Scientist: Which surface of the Chromobacterium DUF7673 domain-containing protein does this antibody Fv cover? Numbering is sequential along each chain.

Target: MDNHLTKIHQISRFCATAQDKGHPALARLMTHAQRDSGQSQVVASFLLSLYNGSRFKFDLTNFRRLDLEVFTDCLSVLEMDWSPLQEVHTYFKNGGEVFEKLAEDWRIKDYSKETTR

Starting antibody: VH: QVQLQQSGPRLVRPSQTLSLTCAISGDSVSNTKAAWSWIRQSPSRGLEWLGRTSYRVKWLNDYAVSVKSRITVNPDTSRNQFTLQLNSVTPEDTALYYCARGPPDDGPGPRGYFEYWGQGTLVTVSS VL: QSALTQPASVSGSPGQSITISCTGTSSDVRAYENINWYQQHPDKAPKVLLYENTKRASGVSSRFSGSKSGNTASLTISGLQAEDQADYHCSSAISIDRIVFGGGTKLTVL

Here is the predicted structure of the unmutated complex.
Amino acid sequence: MDNHLTKIHQISRFCATAQDKGHPALARLMTHAQRDSGQSQVVASFLLSLYNGSRFKFDLTNFRRLDLEVFTDCLSVLEMDWSPLQEVHTYFKNGGEVFEKLAEDWRIKDYSKETTR
Amino acid sequence: QVQLQQSGPRLVRPSQTLSLTCAISGDSVSNTKAAWSWIRQSPSRGLEWLGRTSYRVKWLNDYAVSVKSRITVNPDTSRNQFTLQLNSVTPEDTALYYCARGPPDDGPGPRGYFEYWGQGTLVTVSS
Amino acid sequence: QSALTQPASVSGSPGQSITISCTGTSSDVRAYENINWYQQHPDKAPKVLLYENTKRASGVSSRFSGSKSGNTASLTISGLQAEDQADYHCSSAISIDRIVFGGGTKLTVL
């Protein structure tokens, strides 16, 4: 049987594993982002960039400011979001409002509101 | 020119709350390029960083894992000071306590040092 | 859990050079990438000598120098003087909420 079917099975296994790890990691990260620590600020910025990357930017070198467990959770969510079953905010009740409040609470720069000329 | 002046009681009974104050001159507790820490020193554990408060977009609090469940560091902008509260103390909390400016969290990756220190306050936890 | 290990004591005679080591024991390389050094005289607060392994803080004599090889940072004091008798601490900021100190080294000037 050909290499094409092998790749389909590899992708399917990757996505299933990524979903299993990523869903609980996303929940832990949201809880963390609602705290008031320096790492919570980084996590909030990361989650918002997945929610809407054109509005909210994330500097990848800020991953260096995270403890390993928090960083590993970020990686698990990235794997899940590579070929997502659903948008990150849709895992939460009223998720759009939850993520918009997160942006307001942290005063994360919203690039859709910049004046361009 | 930055000076840190500590105050607070030197004797605390077990199970009570240790409270210390650090008054700042020559800088503002809300300086967005600074951070305000508490550190303690004991013969058995040496120097231990406990936590800090800093102002960026809002007040941030960062605490050492060993004390995270018991510690609060609060800024007071009106008096230009910051406080340590350590709850449920035991004799193991007996130490010389310092406040300090630093380390700032101004970039990618960990760095920084404690630039200015208070004079130290020896706190004894004993019945 | 000490991520930084120092010798408990070192000694030297006036005019000699001495070196105090600070060895990282954590698998997290951030624990020993940027080592700071503090001097502490009896009944005084620590005072920063070096930061980022080798950089001297303002007003610190050039007799104090730092180096790093692998997971070990070193503080070298040349031209040892009586007033150098003190405790010396290394420190590192591993992450936002993990800042560690070595156990400290007592320097005796004979």

Colleague: A patch of helices and loops around target Asp36–Gln39, Arg64–Asp67 and Trp106–Arg107. Every structure and binding outcome here is computed, not measured.

Scientist: What about heavy-chain p.Ser54Tyr + p.Gly102Ser + light-chain p.Tyr32Phe?

Colleague: None of the original residues steadily touches the target. Predicted binding is unchanged, although Tyr54 hydrogen-bonds to target Gly38's backbone.

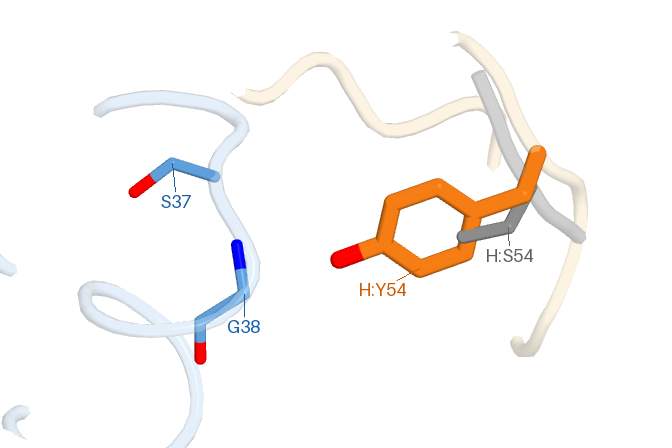
Heavy-chain p.Ser54Tyr, old side chain gray and new orange, with target Ser37 and Gly38 in blue. In every panel, a dashed line is a polar contact in that particular model; only those that persist from model to model count as bonds in the text.

Scientist: And heavy-chain p.Ser54Tyr + light-chain p.Tyr32Phe + p.Asn34Ser?

Colleague: Asn34 also lacks steady contact. This mutant outperforms in silico, becoming the best design so far, on which further replacements build. Its new contacts match the previous mutant's, so they don't explain the difference.

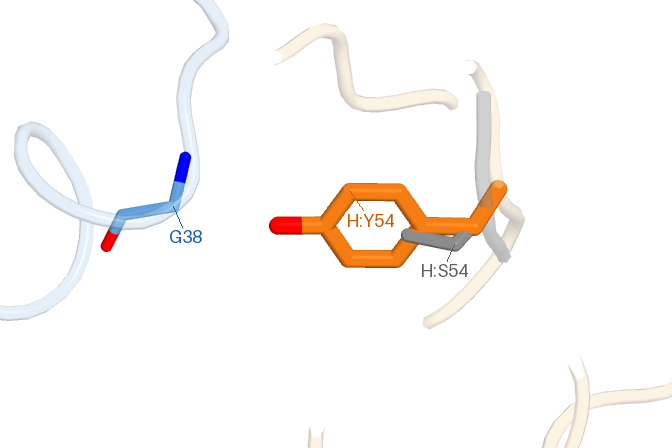
Heavy-chain p.Ser54Tyr with target Gly38.

Scientist: Heavy-chain p.Arg111Glu?

Colleague: Arg111, in CDR-H3, has no stable target partner. Predicted binding is unchanged. Glutamate finds none either, which may be why reversing the charge matters little.

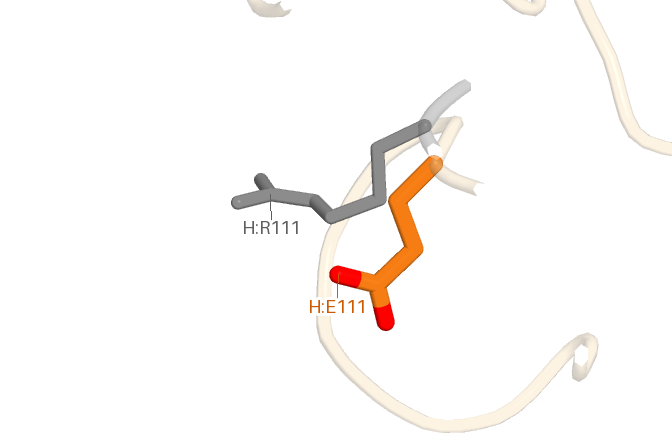
Heavy-chain p.Arg111Glu, with no target residue nearby.

Scientist: How about heavy-chain p.Lys58Phe + p.Pro108Gln + light-chain p.Arg30Asp?

Colleague: Lys58 salt-bridges target Asp36 and rests against Trp106, Pro108 grazes the target, and Arg30 hydrogen-bonds to the target backbone at Arg64 and Leu66. Predicted binding is greatly reduced, and no reliable placement emerges. Losing two positively charged hydrogen-bond donors may be responsible.

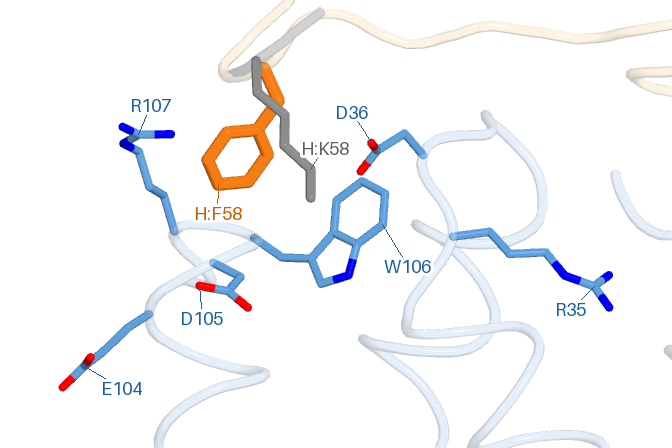
Heavy-chain p.Lys58Phe overlaid on the earlier pose, with target Asp36 and Trp106.

Scientist: What does heavy-chain p.Arg56Asn do?

Colleague: Arg56, in CDR-H2, makes no lasting contact. The mutant is predicted to bind more tightly and is kept. Asn56 hydrogen-bonds to target Gln41, suggesting a short amide fits better than a long, charged side chain.

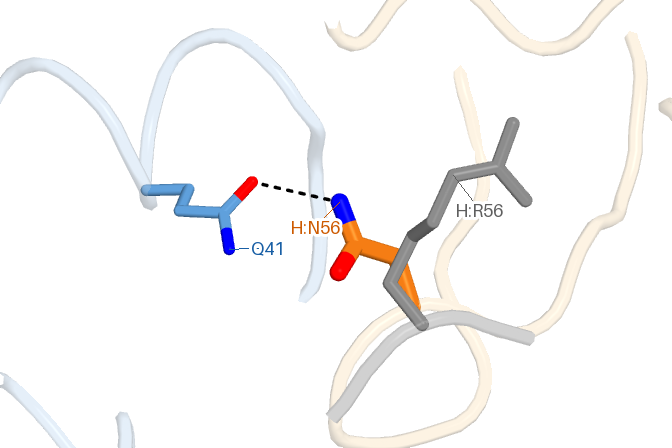
Heavy-chain p.Arg56Asn with target Gln41.

Scientist: Light-chain p.Ser95Phe?

Colleague: Ser95, in CDR-L3, hydrogen-bonds to target Asp67. Predicted binding is unchanged, so serine stays. Phenylalanine only brushes target Arg64 and Leu66, but a new salt bridge from heavy-chain Lys68 to Asp67 may compensate.

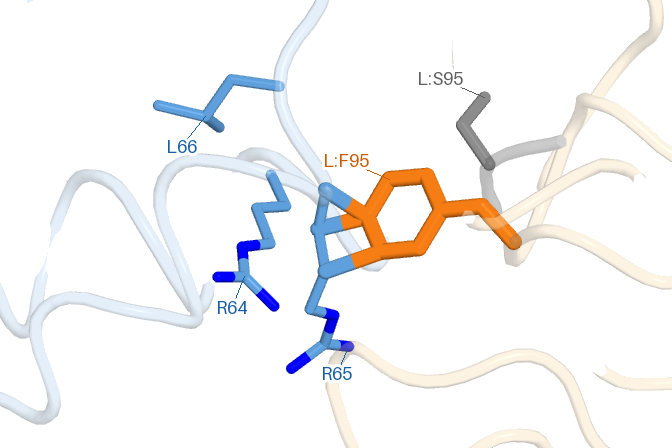
Light-chain p.Ser95Phe with target Arg64–Leu66, the old binder overlaid on the new pose.

Scientist: And heavy-chain p.Gly102Ser + p.Gly109Pro?

Colleague: Within CDR-H3, Gly102 has no steady contact and Gly109 skims target Arg65. Predicted binding is improved, and both replacements carry forward. Neither new residue holds a contact, but neighboring Pro108 now settles against Arg65. Replacing flexible glycines may stiffen the loop.

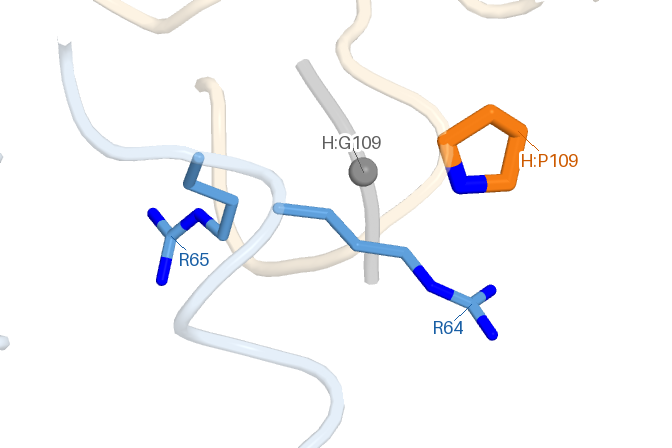
Heavy-chain p.Gly109Pro with target Arg64 and Arg65.

Scientist: What about heavy-chain p.Leu60His + p.Asp105Glu + light-chain p.Ile96Leu?

Colleague: Leu60 lies against target Asp36, Ser37 and Trp106; Asp105 salt-bridges target Arg65; Ile96 covers target Gly38, Gln39 and Arg65. The mutant underperforms badly in silico. Leu96 preserves its contacts, but His60 retains only Trp106, Glu105 loses the bridge, and other CDR-H2 contacts lapse. That suggests, without isolating, a heavy-chain cause.

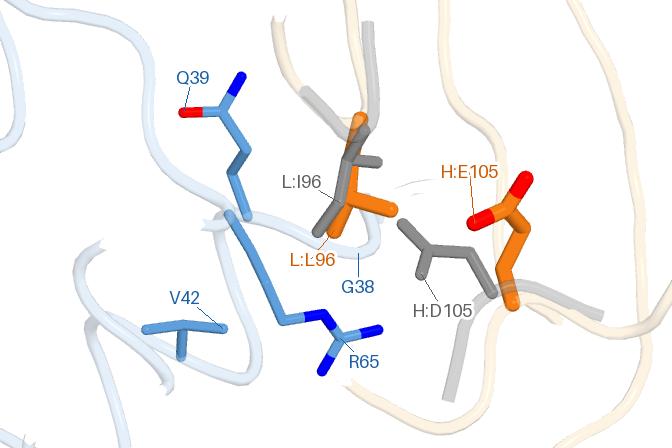
Light-chain p.Ile96Leu + heavy-chain p.Asp105Glu with target Gly38, Gln39 and Arg65.

Scientist: Heavy-chain p.Val57Ala + p.Lys58Tyr?

Colleague: Val57 leans on target Trp106 and Arg107, while Lys58 spans Asp36 and Trp106. This mutant is predicted to bind far more weakly, with no dependable pose. Alanine offers less nonpolar surface and tyrosine cannot form the salt bridge; either could matter.

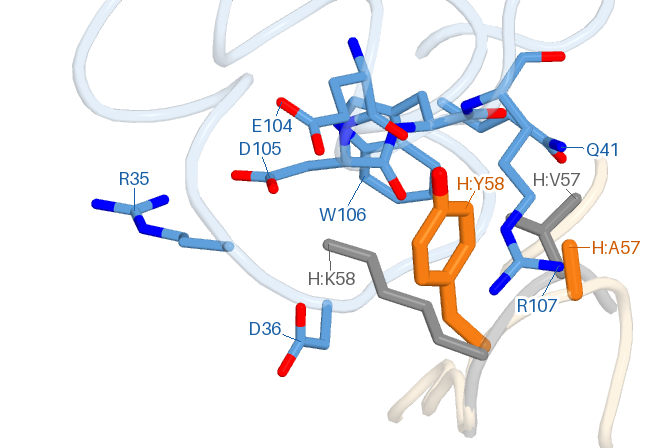
Heavy-chain p.Val57Ala + p.Lys58Tyr overlaid on the earlier pose, with target Asp36, Trp106 and Arg107.

Scientist: How does light-chain p.Asn53Ala + p.Ile94Leu fare?

Colleague: Asn53, in CDR-L2, lacks steady contact, and Ile94, in CDR-L3, just reaches target Arg64. The pair outperforms in silico and joins the best design so far. Contacts at both positions stay the same, leaving the gain unexplained.

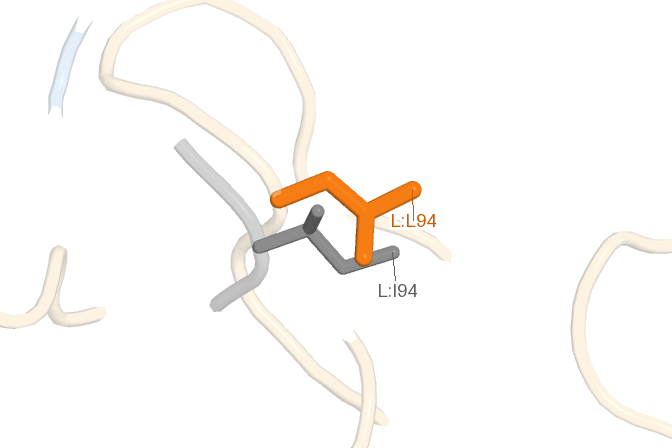
Light-chain p.Ile94Leu, with no target residue close enough to draw.

Scientist: And heavy-chain p.Asn56Phe + light-chain p.Arg30Lys + p.Asp97Tyr?

Colleague: The originals hydrogen-bond to target Gln41, Arg64's backbone and Gln39, respectively, with Asp97 also near the like-charged target Asp67. Predicted binding is sharply reduced, and the antibody's position becomes uncertain. Disrupted hydrogen bonds may outweigh any relief of charge repulsion.

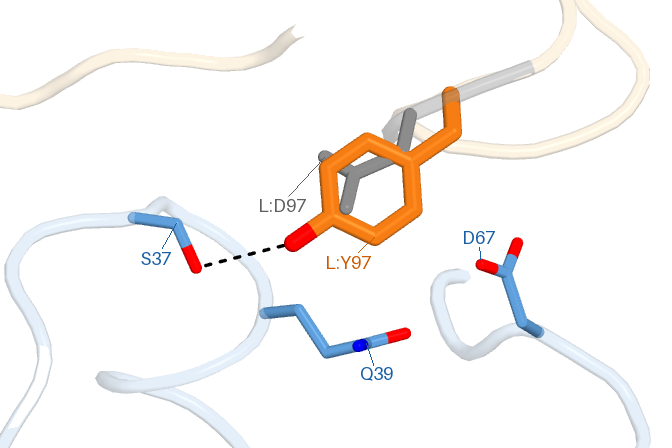
Light-chain p.Asp97Tyr with target Ser37, Gln39 and Asp67.

Scientist: Heavy-chain p.Tyr54Ser + p.Pro108His?

Colleague: Tyr54 hydrogen-bonds to target Gly38, and Pro108 sits against target Thr61 and Arg65. In silico, the mutant underperforms by a wide margin. His108 adds hydrogen bonds to target Thr61, Asn62 and Arg64, yet the Gly38 bond disappears, as does heavy-chain Lys58's salt bridge. Gains on one side apparently cannot offset losses on the other.

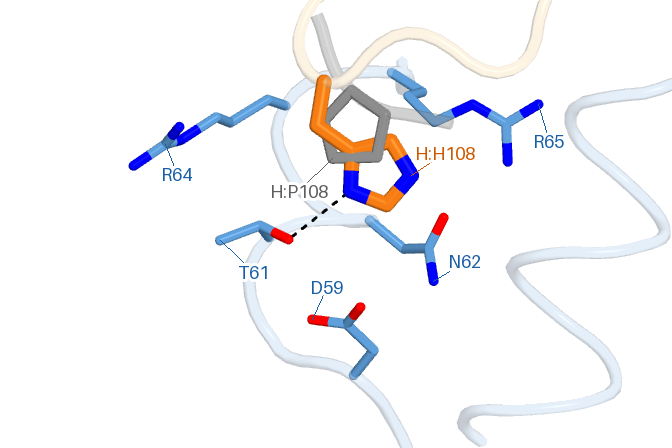
Heavy-chain p.Pro108His with target Thr61, Asn62, Arg64 and Arg65.

Scientist: What about heavy-chain p.Asn61Thr + p.Asp105Tyr?

Colleague: Asn61 pairs backbone to backbone with target Asp36, and Asp105 salt-bridges target Arg65. Predicted binding is reduced. Thr61 keeps the backbone bond, whereas Tyr105 scarcely meets Arg65 and heavy-chain Pro108 loses its packing there. The missing negative charge is a plausible cause.

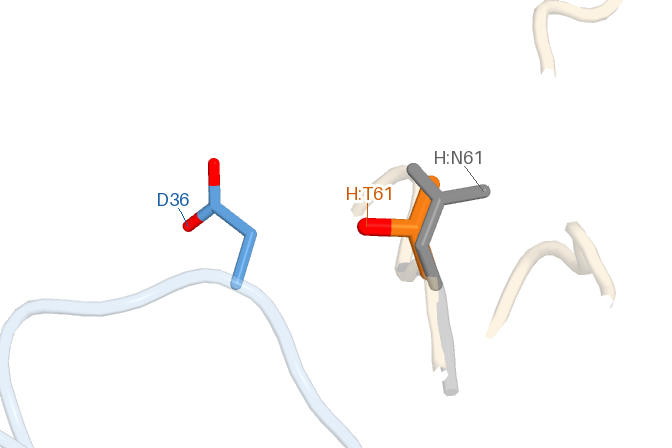
Heavy-chain p.Asn61Thr with target Asp36.

Scientist: And light-chain p.Ser95Asp + p.Ile96Tyr?

Colleague: Ser95 hydrogen-bonds to target Asp67, and Ile96 nestles among target Gly38, Gln39 and Arg65. The mutant is predicted to bind much more weakly and cannot be placed reliably. Aspartate may repel Asp67, and tyrosine may be too bulky.

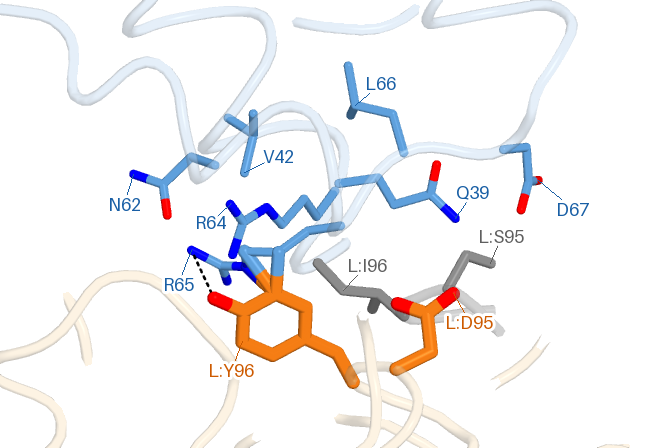
Light-chain p.Ser95Asp + p.Ile96Tyr with target Gln39, Arg65 and Asp67.

Scientist: Which design is best overall?

Colleague: The one carrying heavy-chain p.Ser54Tyr + p.Arg56Asn + p.Gly102Ser + p.Gly109Pro + light-chain p.Tyr32Phe + p.Asn34Ser + p.Asn53Ala + p.Ile94Leu. It is predicted to bind far more tightly than the start, with moderate confidence in its modeled interface.

Its sequence: VH: QVQLQQSGPRLVRPSQTLSLTCAISGDSVSNTKAAWSWIRQSPSRGLEWLGRTYYNVKWLNDYAVSVKSRITVNPDTSRNQFTLQLNSVTPEDTALYYCARSPPDDGPPPRGYFEYWGQGTLVTVSS VL: QSALTQPASVSGSPGQSITISCTGTSSDVRAFESINWYQQHPDKAPKVLLYEATKRASGVSSRFSGSKSGNTASLTISGLQAEDQADYHCSSALSIDRIVFGGGTKLTVL

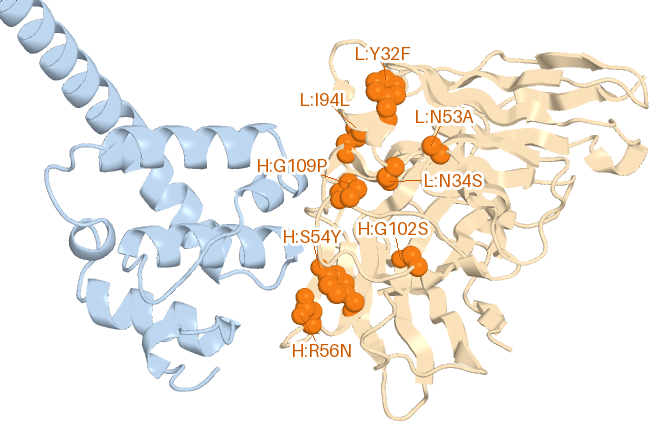
The final complex, target pale blue and binder pale orange, with side chains that differ from the start as orange spheres.

Scientist: So what does this target want from a binder?

Colleague: The predictions favor a CDR-H2 that lays aliphatic surface against target Trp106, through heavy-chain Val57, Lys58 and Leu60, with the lysine's charge meeting target Asp36. Heavy-chain Tyr54 and Asn56 add hydrogen bonds to target Gly38 and Gln41. Target Arg65 appears to suit a short acid, heavy-chain Asp105, backed by a proline-rich CDR-H3. Light-chain Arg30, Ser95 and Asp97 supply hydrogen bonds, and Ile96 supplies compact nonpolar packing.

The predictions disfavor combinations that break either salt bridge, put an acid beside target Asp67, or place aromatics at heavy-chain 56, 58 or 105 or light-chain 96 or 97, though none of those replacements is assessed alone.